Q: What are the two sequences?

A: The target, an HTH marR-type domain-containing protein from Erythrobacter, possibly just one domain of it: MQSFLQNSFPGASFESEKGTTPLSTLKKRDAALSGALGLTTCLKPEAALMLELYEAGKEGRAVTVSVLGLTGGIAPTTTLRYLEALQKKGAVRRIAHKTDHRMTYVELTESAQAAMDAAFGG

The starting design, a 91-residue minibinder: SEAALRFLISRARGYVQNFAEHVDDEARNGPPADPEVLSLFDQLYSFLSRMVARYGEELRRIGALEEARRLMRRIRRLRRRFERLLREAAQ

Backbone model:
Amino acid sequence: MQSFLQNSFPGASFESEKGTTPLSTLKKRDAALSGALGLTTCLKPEAALMLELYEAGKEGRAVTVSVLGLTGGIAPTTTLRYLEALQKKGAVRRIAHKTDHRMTYVELTESAQAAMDAAFGG
Amino acid sequence: SEAALRFLISRARGYVQNFAEHVDDEARNGPPADPEVLSLFDQLYSFLSRMVARYGEELRRIGALEEARRLMRRIRRLRRRFERLLREAAQ
Repeated sequence: MQSFLQNSFPGASFESEKGTTPLSTLKKRDAALSGALGLTTCLKPEAALMLELYEAGKEGRAVTVSVLGLTGGIAPTTTLRYLEALQKKGAVRRIAHKTDHRMTYVELTESAQAAMDAAFGG
Repeated sequence: SEAALRFLISRARGYVQNFAEHVDDEARNGPPADPEVLSLFDQLYSFLSRMVARYGEELRRIGALEEARRLMRRIRRLRRRFERLLREAAQ
């Protein structure tokens, strides 16, 4: 089961390794509320983007700006605006693709990773 | 259950609309470069396809079967459009 489907369509997957984590609980509650309201997420865009980056990092996945906005359910111009704000705060960094300058990877900084681990580590 | 199917369709509707907005943006603002996006289209399509195959009768009873099929068709069209944009970007 792909991470996107598991996170975005709770109830379509029953996979759980061992019990409930704080992150999985938050994502399930956001999805439930969002679905009731006809939204993709009720989180502020900064939080939604940070959670997507955190999840991808735990899975060892590189994430481009395009994929991040799609999986996060955040409109494209909003995604770019909030990534820029997060970068200025020192929470994320952009990494240019070695061979295609139009592809930009995004990841959490070490300090942001540590903060997310403290909040959601389990 | 009927409530669970309505919920899943509503979420799919939202993501298909968001995908459409991203394809439009990439068409306007620069050629797309990330083929991983095709995988996301395929995942969403496959999810809806499995839901229709397994729950088609229930979807029909709650009046959601046609919407599910429309969403699947729209994903296919968006995927073809994104593939063209990728090919143009590779030139």

Q: Where does the binder sit?

A: Its first two helices and the loop between them cover a largely hydrophobic surface formed by target F4, L5, F9, V67 and L70. Target A31 to T40 lie along one side, and P76 and M103 lie farther along the site. Every structure and binding outcome here is a computational prediction, not a measurement.

Q: What do N18G, P31R and Q43E do to the binder in the first round?

A: Predicted affinity is lower. In helix 1, glycine loses N18's hydrogen bond to the target G69 backbone, and binder H22 loses its bond to target I74. The loop's R31 and helix 2's E43 only graze target R102 and L5, respectively. Any of these losses could matter, and the starting design remains the parent sequence.

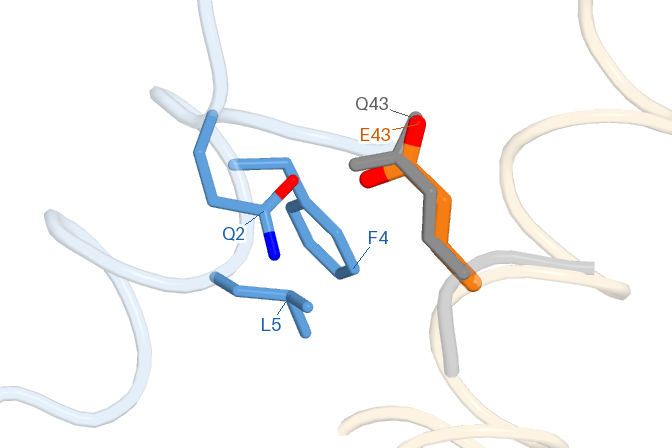
Q43E beside target Q2, F4 and L5, with the old side chain gray, the new one orange and target residues blue. Each close-up shows one of several predicted models, with close polar atoms joined by dashes; a bond that most other predictions lack is treated as absent in the text.

Q: What about F7L, in helix 1?

A: It comes out ahead in the prediction and enters the parent sequence. Phenylalanine lies against target A31, A32 and G35, while leucine keeps only G35. However, binder R11 and Y15 gain hydrogen bonds to target S34 and T71. A smaller side chain may let the helix settle better on this shallow surface.

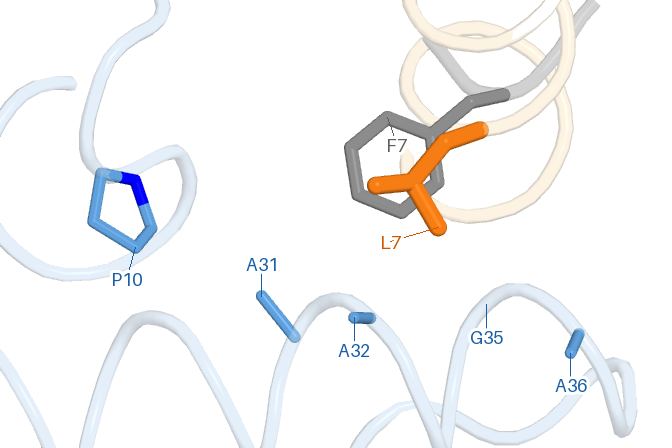
F7L with target A31, A32, G35 and A36.

Q: And Y15G, E21D and H22E together?

A: Predicted affinity is far lower, and the binder cannot be placed reliably. The substitutions remove two helix 1 rings: Y15 from target F4 and F9, and H22 from target L70 and P76. E21 has little contact to lose, so the missing rings are the likelier cause.

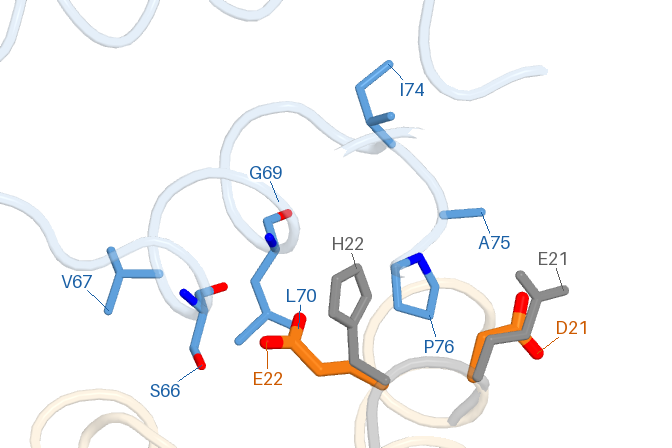
H22E and E21D laid onto the earlier design's pose, near target L70, I74 and P76.

Q: How does L7F fare with G14E?

A: The pair comes out behind in the prediction. E14 reaches target G38 and L39, and F7 adds target P10 and A32, but binder S10 loses its hydrogen bond to the target G35 backbone. That fits a preference for leucine at 7, though the glutamate may contribute.

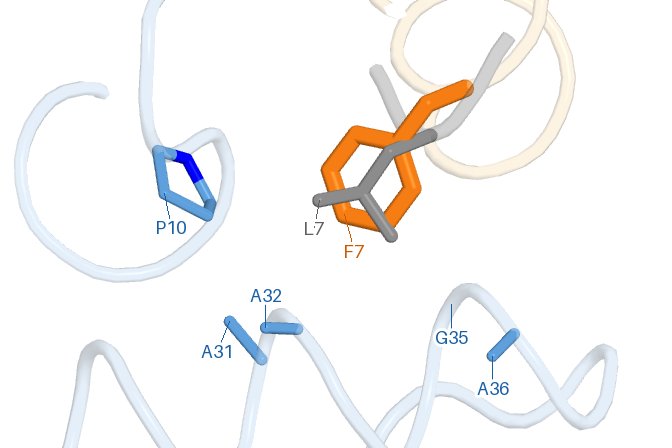
L7F with target P10, A32 and G35.

Q: What happens with L40W, in helix 2?

A: Predicted affinity falls. Tryptophan keeps leucine's contacts with target F4, V67, L70 and T71 and adds M1 and R61. Meanwhile, binder A12 and Y15 lose contact with target F9 and T40, respectively. The extra bulk may shift helix 1, so touching more of the target need not help.

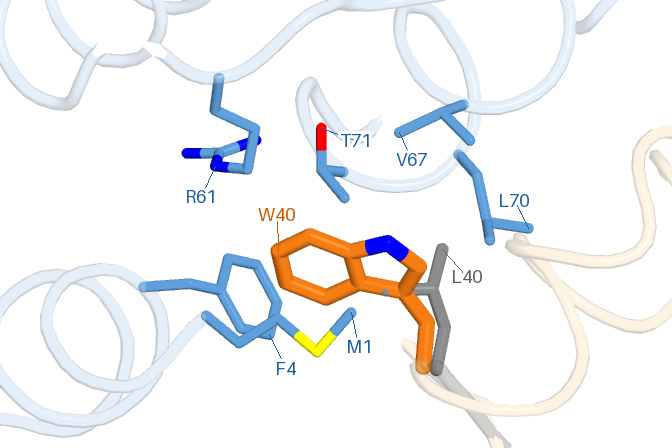
L40W among target M1, F4, R61, V67, L70 and T71.

Q: And Y15I alone?

A: Predicted affinity is about the same, and the parent sequence keeps tyrosine. Isoleucine retains contact with target F9 but gives up F4, T40 and the hydrogen bonds to S8 and T71. Apparently neither the ring nor its hydroxyl is essential here.

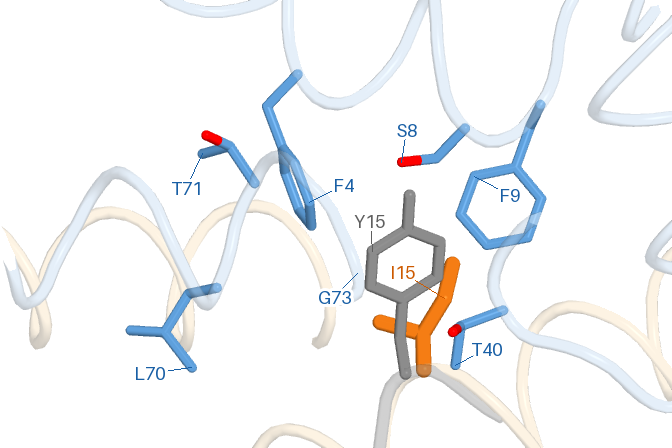
Y15I with target F4, S8, F9 and T40.

Q: What about Y15L with L44Q?

A: This variant comes out far behind in the prediction, with no dependable binding position. Both original residues touch target F9, one from each helix. Since isoleucine is tolerated at 15, polar glutamine at this hydrophobic spot is a plausible culprit, but leucine is not tested alone.

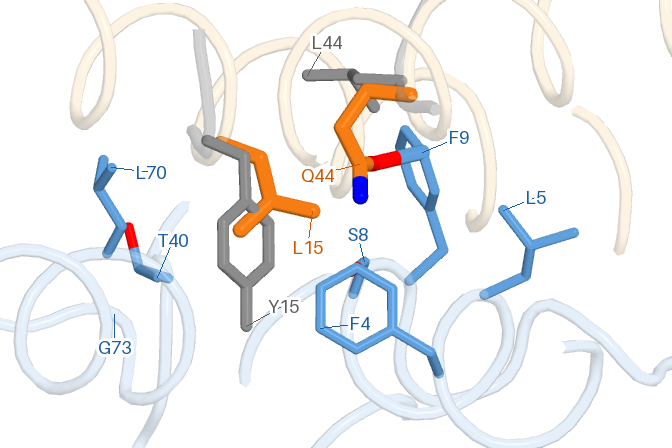
Y15L and L44Q near target F4, L5 and F9.

Q: What do R11Q, E26K and A89M do?

A: They come out roughly level in the prediction and are not kept. Q11 lacks arginine's hydrogen bonds to target S8, S34 and T40. K26 loses the bond to target S66, and M89, in helix 3, only brushes target R102. Binder N18 gains a bond to the target G73 backbone, but the contacts do not fully explain why the losses cost so little.

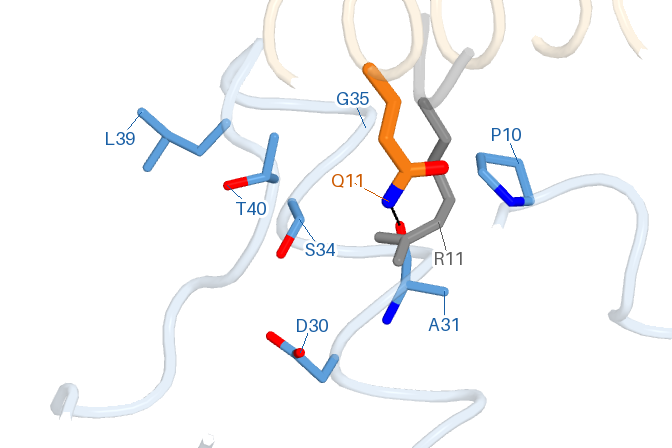
R11Q with target A31, S34, G35, L39 and T40.

Q: And L7F with S10D and E36L?

A: Predicted affinity is lower. F7 covers target A31 and A32 again, but D10 loses serine's hydrogen bond to the target G35 backbone, whose carbonyl a charged aspartate cannot donate to. In helix 2, L36 loosens the contact with target V67. The three effects cannot be separated.

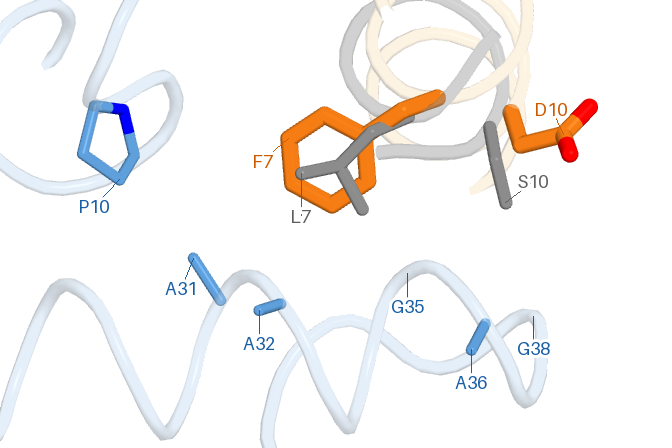
L7F and S10D near target A31, A32 and G35.

Q: How about S10L and Y15W?

A: Predicted affinity hardly changes, so the parent sequence stays. L10 gives up the bond to target G35, suggesting that it is dispensable. W15 leaves target F4 and F9 and lies against S8, T40, T71 and G73, perhaps trading one useful surface for another.

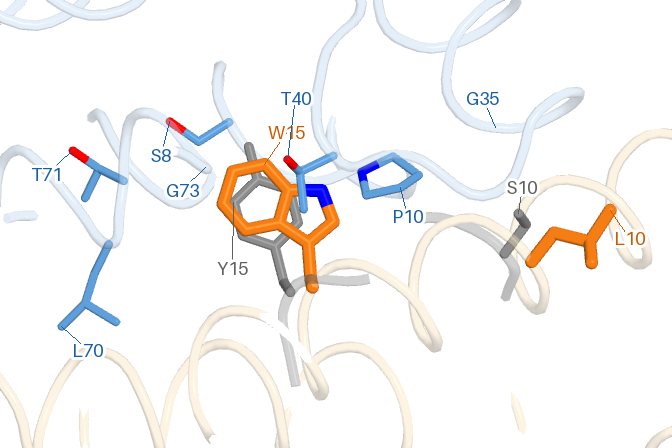
Y15W and S10L with target S8, G35, T40, T71 and G73.

Q: What comes of Y15F and D25Y?

A: The pair comes out far ahead in the prediction, and both join the parent sequence. F15 sheds tyrosine's hydrogen bonds but keeps contact with target F4, S8, F9 and T40, adding G73. Farther along helix 1, D25 touches only target P76, whereas Y25 also reaches T77 and L80. A ring probably suits that proline and leucine better than a charge does, though neither substitution can take sole credit.

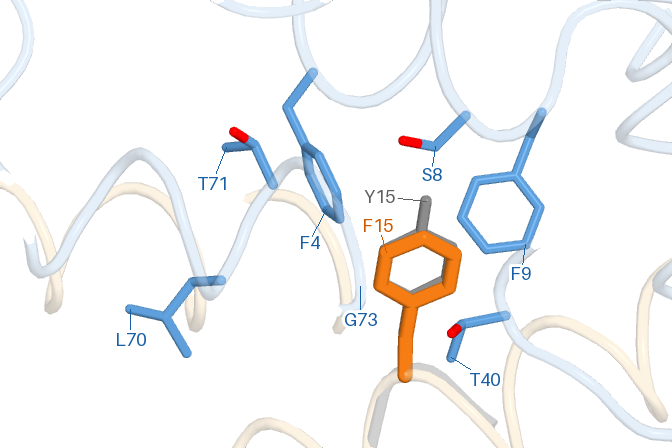
Y15F with target F4, S8, F9, T40 and G73.

Q: And R11V, A12F and F15T?

A: Predicted affinity is much lower. Valine cannot make R11's hydrogen bonds to the target S8 and T40 backbone. T15 keeps only target F9, and binder F12 reaches nothing beyond the F9 that alanine already touches. Binder N18 also loses its bonds to target G69 and A75, suggesting that helix 1 sits less well.

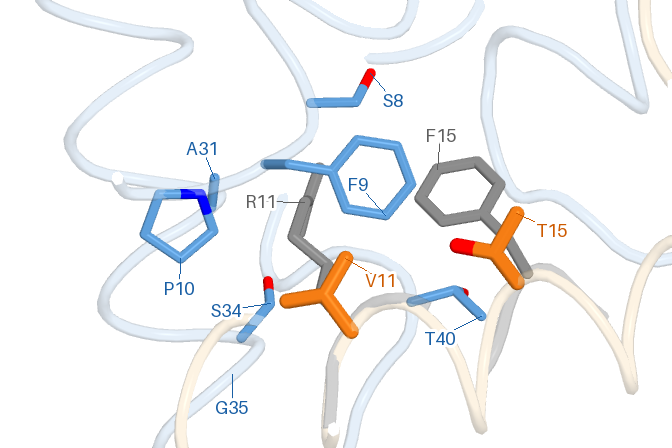
R11V and F15T near target S8, F9, P10 and T40.

Q: What about H22W, L44M and F47Y?

A: Predicted affinity is higher, and all three are carried forward. W22 keeps histidine's contacts, including the hydrogen bond to the target I74 backbone, and extends to V65, S66, A75 and T79. Its larger ring still offers an NH donor, which may suit this patch. In helix 2, M44 adds target F4 to F9, while Y47 keeps target L5, F9 and A12 but loses F14. Their separate contributions are unknown.

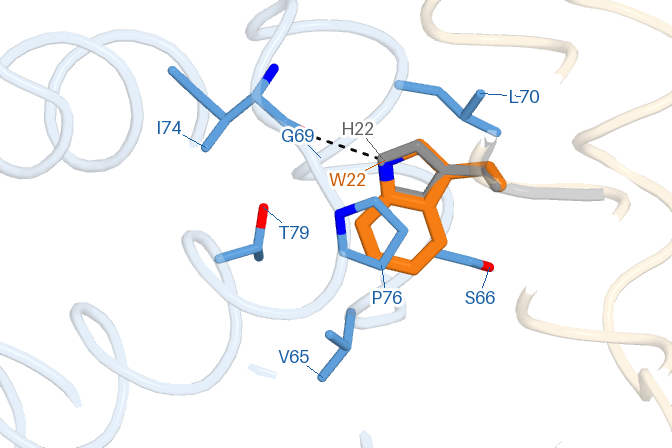
H22W among target V65, S66, G69, L70, I74, P76 and T79.

Q: How do L40V, Q43F and R54Q fare in helix 2?

A: They come out about even in the prediction and are left out. V40 loses target V67 and L70, F43 loses glutamine's bond to the target M1 backbone, and Q54 leaves target F14. New contacts may compensate: binder F41 meets target L70, and binder R11 forms a salt bridge with target D30.

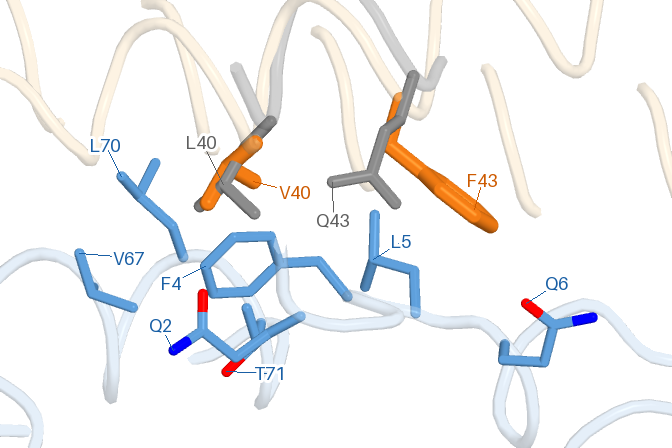
L40V and Q43F with target F4, L5, Q6, V67, L70 and T71.

Q: And R11I, E26Q and Y47F?

A: Predicted affinity drops sharply. I11 touches target F9, P10 and A31 but loses arginine's backbone hydrogen bonds. Position 26 still only skims target S66, and F47 regains target F14. Position 11 is the likeliest cause: valine there also accompanies a large predicted drop, while polar glutamine does not.

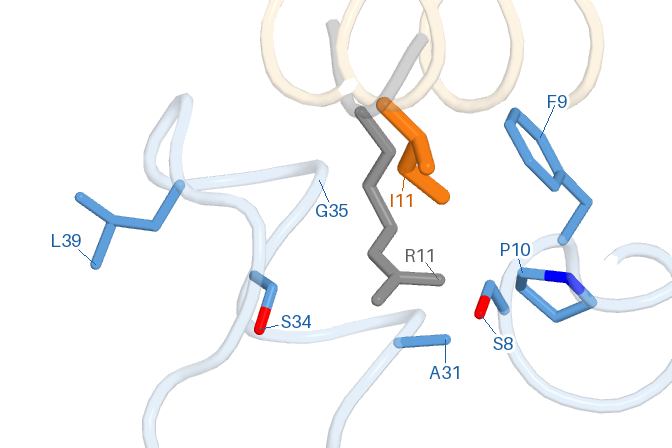
R11I with target S8, F9, P10 and A31.

Q: What do F15L, F19L and D34K do?

A: They come out far behind in the prediction. L15 loses target F4, T40 and G73, while L19 loses target F4 and scarcely reaches L70. In the loop, K34 gives up aspartate's hydrogen bond to target T64 and touches Y105 instead. Uncovering target F4 from two positions may be costly, but the loop change could matter too.

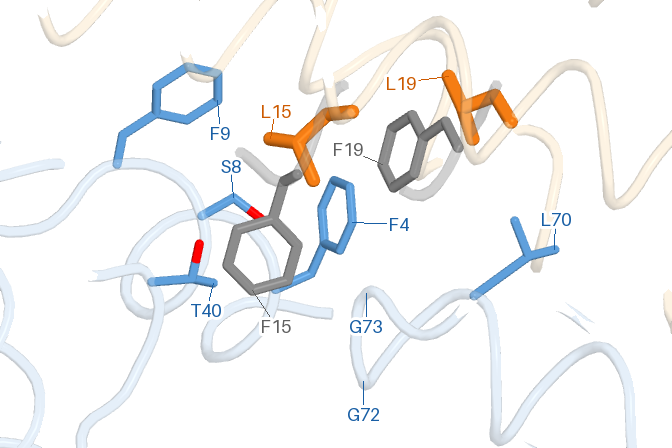
F15L and F19L near target F4, F9, T40, L70 and G73.

Q: Which design is best overall?

A: The parent sequence from round 13, carrying F7L, Y15F, H22W, D25Y, L44M and F47Y. Its predicted affinity is far higher than the starting design's, and its interface is modelled with confidence.

Its sequence is: SEAALRLLISRARGFVQNFAEWVDYEARNGPPADPEVLSLFDQMYSYLSRMVARYGEELRRIGALEEARRLMRRIRRLRRRFERLLREAAQ

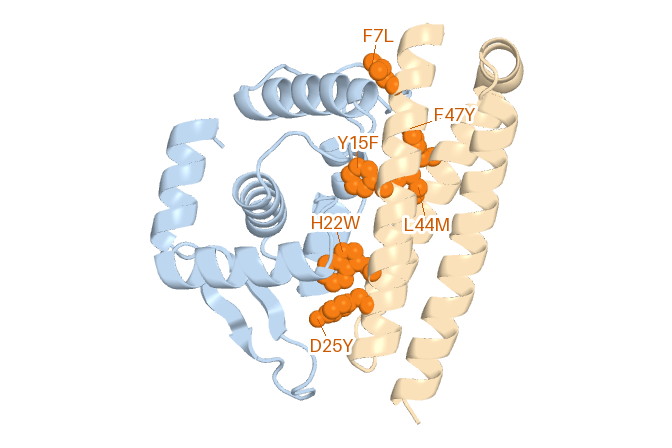
The final complex, with the target pale blue, the binder pale orange and side chains that differ from the start as orange spheres.

Q: What does this target want from a binder?

A: The predictions favor hydrophobic cover for target F4, L5, F9 and L70, supplied by binder F15, F19, L40, M44 and Y47. They also favor large rings at binder 22 and 25, around target P76, and leucine over phenylalanine at 7, against target G35. Position 15 tolerates isoleucine, though the best design has phenylalanine.

Around that core, the favored design uses polar side chains: binder R11 and N18 bond to the target's backbone, D34 bonds to target T64, and E36 pairs with target R61. Position 11 seems to prefer a long, polar residue.

The predictions argue against tryptophan at binder 40. More tentatively, because these substitutions come in groups, they disfavor valine or isoleucine at 11, glycine, threonine or leucine at 15, leucine at 19, glutamate at 22 and glutamine at 44.